Nanobody replacements at the surface of GrlR

The target was the negative regulator GrlR from Enterobacterales: MKDGIYRVTFDSNQNDYGFGIVTVRNGSINGGDHTCYYQGVFVGDKVDLRVVTYNKNNTSVFGDLDKFNLDLSFREMPGGAVFDGCVSGRSDLKLKGSMHFLDDAV

The starting nanobody, numbered sequentially rather than by an antibody scheme, was: QVQLVESGGGLVQPGRSLRLSCAASGYPISDLITAWYRQAPGKQRELVASIWDDGSTKYADSVKGRFTISRDNGKNTVYLQMNSLKPEDTAVYYCNVALGLYWGQGTQVTVSS

Modelled complex:
């Protein structure tokens, strides 16, 4: 995954979607949206992404889950990447998304 | 590169039907989320329908029961069947693949008597 700043867009099978910003740097992915922040490390094309709700006025795309991990697989695409996975331990809570490269980080 | 080409738009009378097609090339769409959006003059682009790779679908409330999204993975094509068209459905319809990563150029649908 190329280092840089990406717009992330994601949709869940729980009738909600979101978008946010992430930074990829030296095999780490970190970022957030208006509701949650995210932290993870790439192992090959996979990430165990930690997601934490910091905005108590909003809910995550999985409703009442305030803190959870996502088991994600990434695939590079022209102009960015796509990813898919589920909440760790909950294969019924699925998520898909895309990452669109915006710019280099400083 | 991934290219998306919409077709099937046109001018129709209220109550009639149209079927939109979006042919994708350059990458298989079978494991991607695909969607139709529309934009009426002076309005923001809005989701009309989406379909996941497992076949599950979402629809805007304004089109539920009238529109059907489907996909033919063998033709690398996503469709929107639009029945019982209303003047309020007048818009440019855009094909979308991978949650906004790729967009088509749009096809005009006009519903008027």
């Amino acid at each position: 995954m190329k280092d840089g700043i990406y717009r992330v867009t994601f949709d869940s099978n729980q009738n909600d979607y979101g978008f946010g910003i992430v930074t990829v740097r030296n095999g780490s992915i970190n970022g957030g949206d208006h509701t949650c922040y995210y932290q993870g490390v790439f192992v090959g094309d996979k990430v165990d992404l930690r997601v934490v709700t910091y905005n108590k006025n909003n809910t995550s795309v999985f409703g009442d889950l305030d803190k959870f991990n996502l088991d994600l697989s990434f695939r590079e695409m022209p102009g960015g990447a796509v990813f898919d996975g589920c909440v760790s331990g909950r294969s019924d809570l699925k998520l898909k998304g895309s990452m669109h490269f915006l710019d280099d980080a400083v | 590169q991934v290219q998306l080409v919409e077709s099937g738009g046109g001018l129709v009378q209220p109550g009639r039907s149209l079927r939109l097609s979006c042919a994708a090339s350059g990458y298989p769409i079978s494991d991607l989320i695909t969607a139709w959006y529309r934009q009426a003059p002076g309005k923001q682009r809005e989701l009309v329908a989406s379909i996941w790779d497992d076949g599950s679908t979402k629809y805007a409330d304004s089109v539920k029961g009238r529109f059907t999204i489907s996909r033919d993975n063998g033709k690398n094509t996503v469709y929107l069947q639009m029945n019982s068209l209303k003047p309020e459905d007048t818009a440019v319809y855009y094909c979308n693949v991978a949650l906004g990563l790729y967009w088509g150029q749009g096809t005009q649908v006009t519903v008027s008597s």

All structures and outcomes here were computed, and none was checked by experiment.

The first round made the replacement K58R in CDR2, where Lys58 formed a salt bridge with the target's Asp11 and a hydrogen bond to its Ser12 backbone. Predicted affinity stayed about level. Arginine kept both interactions and also reached the target's Asn15, apparently to little benefit, so the starting design remained the template.

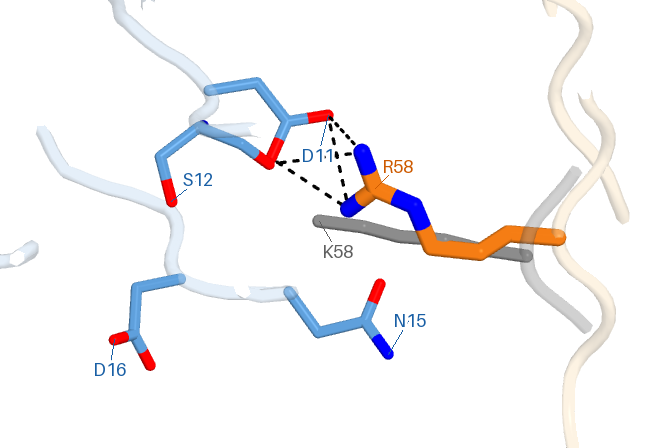
K58R near target Asp11, Ser12 and Asn15, with the old side chain gray, the new one orange and target residues blue. Only one of the repeated predictions is pictured each time, with dashes for its possible hydrogen bonds; the text counts only contacts that most of the models share.

Round two tried Y27H in CDR1. Tyr27 had hydrogen-bonded to GrlR's Arg75 and rested against its Met77. The variant was superior by the score and became the template. Histidine kept only the Met77 contact, so the hydrogen bond seemed dispensable, though the contacts did not explain the gain.

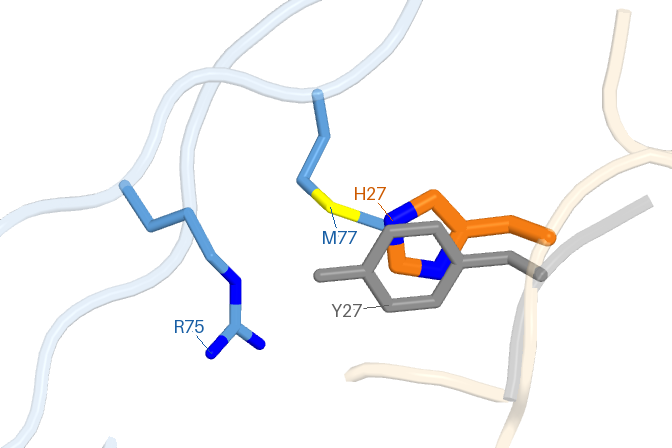
Y27H beside target Arg75 and Met77.

Round three paired K58R with G100E in CDR3. Lys58 lay against target Asp11, Ser12 and Asn15, while Gly100 had no lasting contact. Predicted affinity rose, and both replacements were carried forward. Arg58 again hydrogen-bonded to Asn15, and Glu100 made a salt bridge with GrlR's Arg7, touched Thr9 and hydrogen-bonded to Tyr17. Since K58R alone had changed little, the glutamate probably supplied the gain by engaging an unused positive charge.

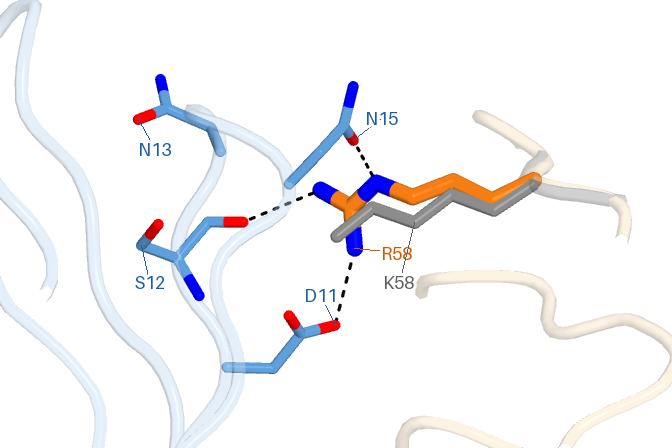
K58R with target Asp11, Ser12 and Asn15.

Next came D31E and R58F. Asp31 had been paired with the target's Arg75, and Arg58 with its Asp11, Ser12 and Asn15. This design was far inferior by the score. Glu31 preserved its salt bridge, but Phe58 merely leaned on Asn15, and the binder's Trp52 lost its hydrogen bond to Asp11. Stripping that carboxylate of its partners was the likelier cause, although the replacements were not separated.

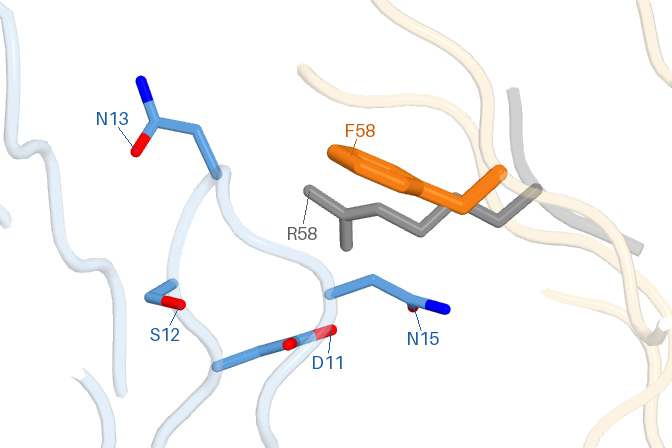
R58F with target Asp11, Ser12 and Asn15.

In round five, Y102K replaced a CDR3 tyrosine that lay on GrlR's Met77 and Pro78 and hydrogen-bonded to the Pro78 backbone. Predicted affinity fell sharply. The complex could not be modelled reliably; a flexible, charged lysine was presumably a poor substitute for a ring on this nonpolar loop.

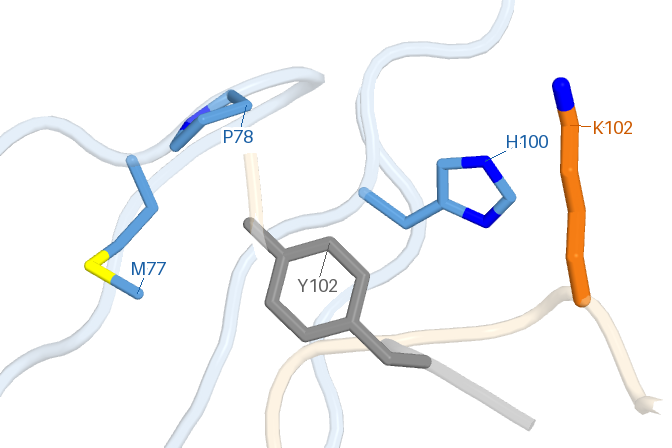
Y102K, laid onto the template's pose, near target Met77 and Pro78.

Round six combined R58K, at the residue facing target Asp11 and Asn15, with L99P. Leu99 in CDR3 had covered the target's Thr9, Phe10, Asp11, Lys96 and Gly97 and made a backbone hydrogen bond to Ser98. The pair proved far inferior by the score. Proline kept the Ser98 bond but otherwise touched only Thr9 and Gly97. Lysine and arginine had earlier been about equivalent at 58, so the reduced packing at 99 was the probable cause.

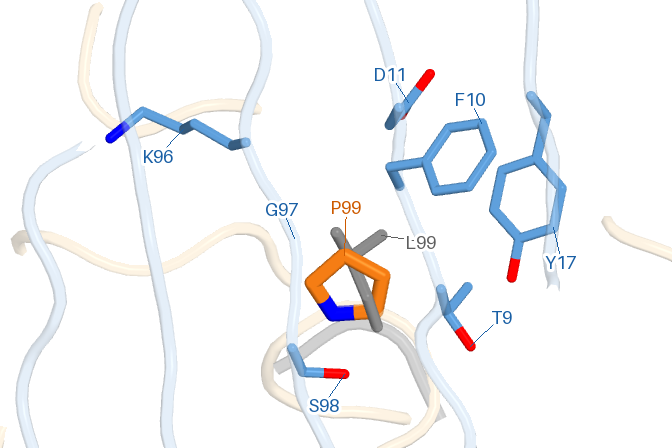
L99P over target Thr9, Phe10, Asp11, Lys96, Gly97 and Ser98.

H27Y and D31Y followed, altering the histidine on GrlR's Met77 and the aspartate paired with its Arg75. Predicted affinity fell. Tyr27 recovered its hydrogen bond to Arg75, while Tyr31 offered only a backbone hydrogen bond in place of the salt bridge. Undoing round two and removing a charge pair could both have contributed.

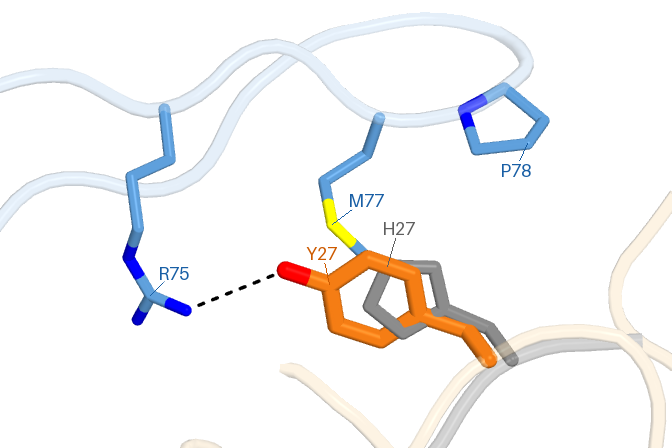
H27Y beside target Arg75, Met77 and Pro78.

Round eight introduced L32E in CDR1 and L101K in CDR3. Leu32 had touched the target's Val82, and Leu101 its Met77 and His100. By the score, the result was far inferior. No dependable binding pose emerged, perhaps because charges had been put into largely hydrophobic contacts, but the blame could not be divided.

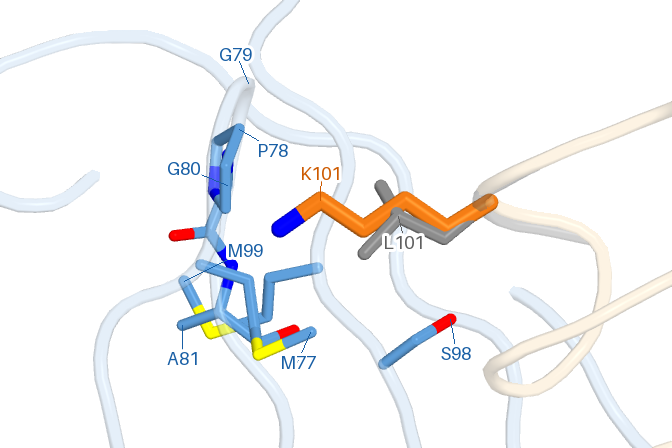
L101K, laid onto the template's pose, near target Met77, Ala81 and Met99.

Round nine tested L101K with E100W, changing both the leucine on target Met77 and His100 and the glutamate that engaged Arg7, Thr9 and Tyr17. There was a large fall in predicted affinity. Again the binder's placement was uncertain. Tryptophan could not have kept the salt bridge, but the lysine, shared with the previous round, might have been enough by itself.

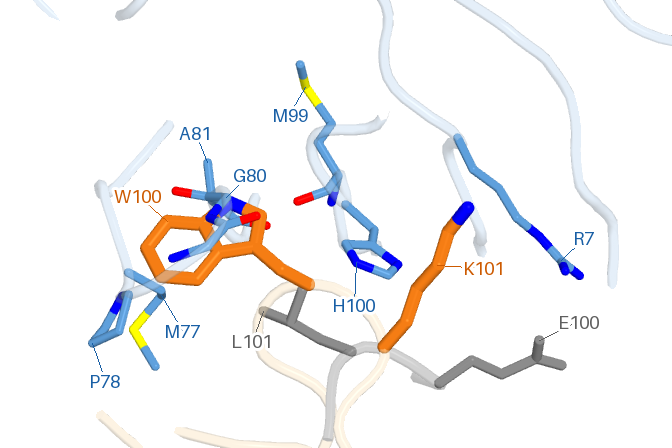
E100W and L101K, laid onto the template's pose, near target Arg7, Met77 and His100.

Round ten brought H27R and L99Y, at the contact with GrlR's Met77 and at the leucine spanning its strands around Thr9 and Gly97. Predicted affinity dropped steeply, and the model gave no trustworthy arrangement. Tyrosine may have been too bulky, or arginine unwelcome near the target's Arg75.

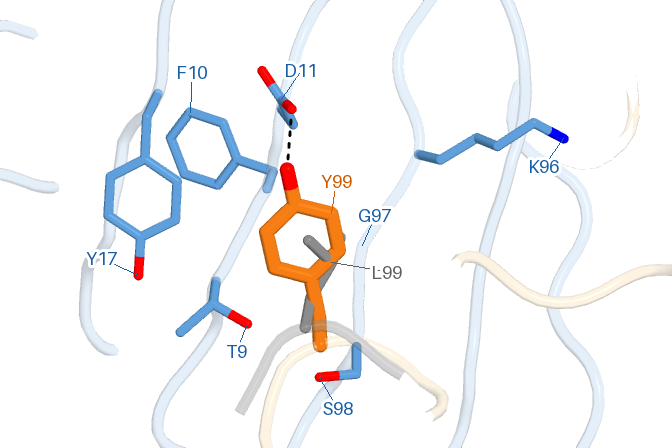
L99Y among target Thr9, Phe10, Asp11, Lys96 and Gly97.

L99Q then changed that same leucine alone. The variant was inferior by the score. Glutamine hydrogen-bonded to the target's Asp11 and Lys96 backbone but left Thr9 and Phe10, while the binder's Trp52 and Arg58 lost their polar bonds to Asp11. It seemed to have traded away nonpolar packing and competed with its neighbours for the aspartate.

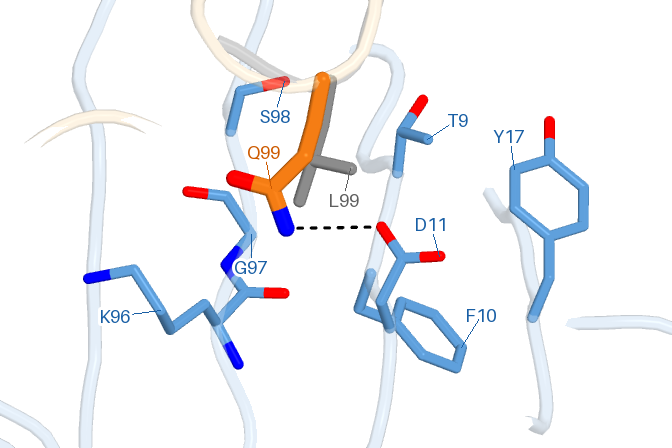
L99Q with target Thr9, Phe10, Asp11 and Lys96.

Round twelve joined H27F, at the residue on GrlR's Met77, with T57A, at a CDR2 threonine that made no persistent target contact. Predicted affinity rose, making this the new template. Phe27 stayed on Met77 and Ala57 remained clear of the target, while the binder's Val2 now met Pro78 and its Trp52 met Lys94. A nonpolar ring plausibly suited the methionine, though neither replacement was tested alone.

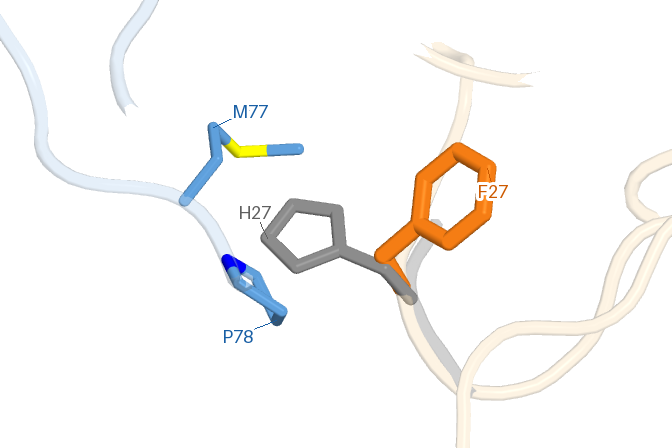
H27F beside target Met77 and Pro78.

In round thirteen, L99F replaced the leucine, whose target contacts now included Tyr17 as well as Thr9 to Asp11 and Lys96 to Ser98. The design was far inferior by the score. Phenylalanine covered similar ground but lost the backbone hydrogen bond to Ser98; the binder's Glu100 also lost its bond to Tyr17, and its Ile33 left Lys96. The larger ring probably disturbed the loop's seating, suggesting that shape mattered as well as hydrophobicity.

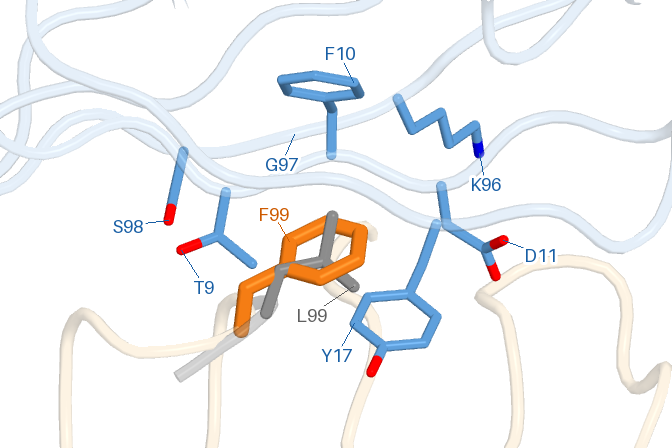
L99F among target Thr9, Tyr17, Lys96 and Ser98.

L32I and L101I came next, changing the leucines that touched GrlR's Val82 and His100, respectively. Predicted affinity fell a long way. With no reliable pose, there were no contacts to explain it, although isoleucine's branch next to the backbone may have fitted badly at either site.

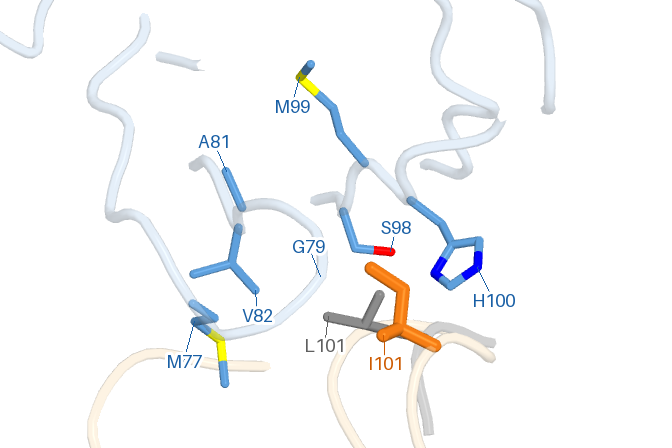
L101I near target Met77, Val82 and His100.

Round fifteen made D53T in CDR2, where Asp53 formed a salt bridge with the target's Lys96. This single replacement was far inferior by the score. Threonine still touched the lysine but could not balance its charge, which pointed to the salt bridge as a major support.

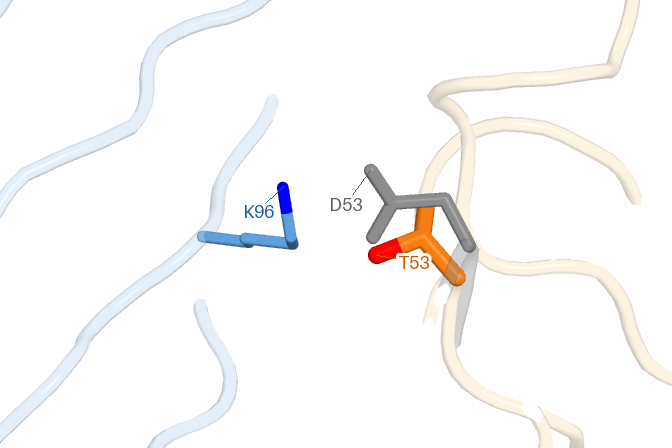
D53T beside target Lys96.

Round sixteen combined W52D and A98T. Trp52 had hydrogen-bonded to GrlR's Asp11 and spread across Asp11 to Asn13 and Lys94 to Lys96; Ala98 made a backbone hydrogen bond to Ser98. Predicted affinity fell heavily. Asp52 made only a salt bridge with Lys96. Thr98 kept the backbone bond and reached the target's Val82, which the binder's Leu32 no longer touched. Losing the broad indole surface was probably costly, but the threonine may have contributed.

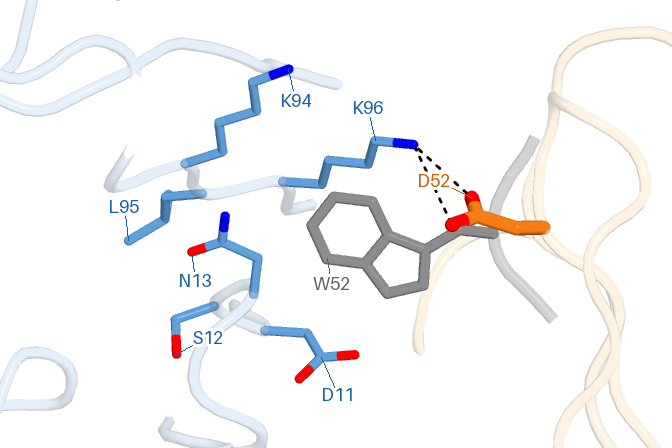
W52D with target Asp11, Ser12, Asn13, Lys94 and Lys96.

Round seventeen paired L32I, at the contact with target Val82, with E100D, at the glutamate engaging Arg7, Thr9 and Tyr17. The variant was inferior by the score. Ile32 left Val82 and only grazed Arg75 and Met77. Asp100 kept the salt bridge but hydrogen-bonded to Thr9 and Ser98 instead of Tyr17, and the binder's Leu99 lost its backbone bond to Ser98. The shorter acid may have pulled CDR3 out of position, though the lost Val82 contact could also have mattered.

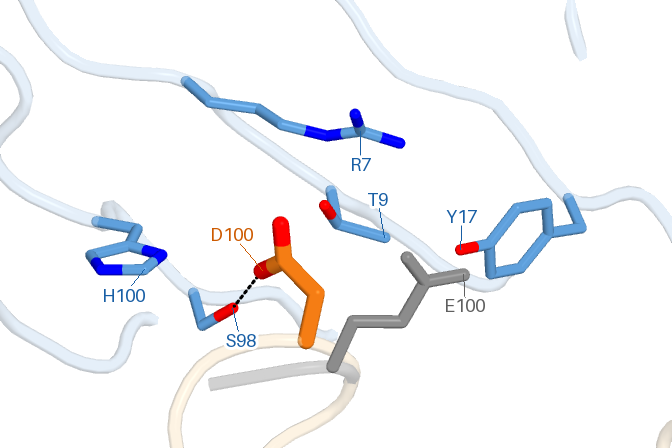
E100D with target Arg7, Thr9, Tyr17 and Ser98.

The best design was the template from round twelve, carrying Y27F, T57A, K58R and G100E. It was far superior to the start by the score, with a confidently modelled interface: QVQLVESGGGLVQPGRSLRLSCAASGFPISDLITAWYRQAPGKQRELVASIWDDGSARYADSVKGRFTISRDNGKNTVYLQMNSLKPEDTAVYYCNVALELYWGQGTQVTVSS

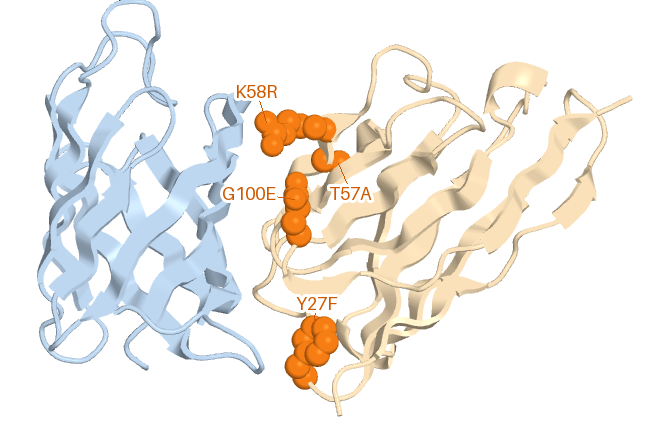
The whole final complex, with the target pale blue, the binder pale orange and side chains differing from the start as orange spheres.

Overall, the predictions favored a binder that met GrlR's charges with opposite ones: Asp53 for Lys96, Glu100 for Arg7, an acid at 31 for Arg75, and arginine or lysine at 58 for Asp11. They favored Leu99 and Trp52 across the target's strands, with the backbone of binder residues 98 and 99 bonded to Ser98, and rings at 27 and 102, Phe and Tyr in the best design, against the Met77 loop. Leucines at 32 and 101, facing Val82 and His100, appeared worth keeping, although they were only changed in paired replacements. The changes to avoid, on these predictions, were charges in the nonpolar contacts, removal of salt bridges, and proline, glutamine or an aromatic ring at 99.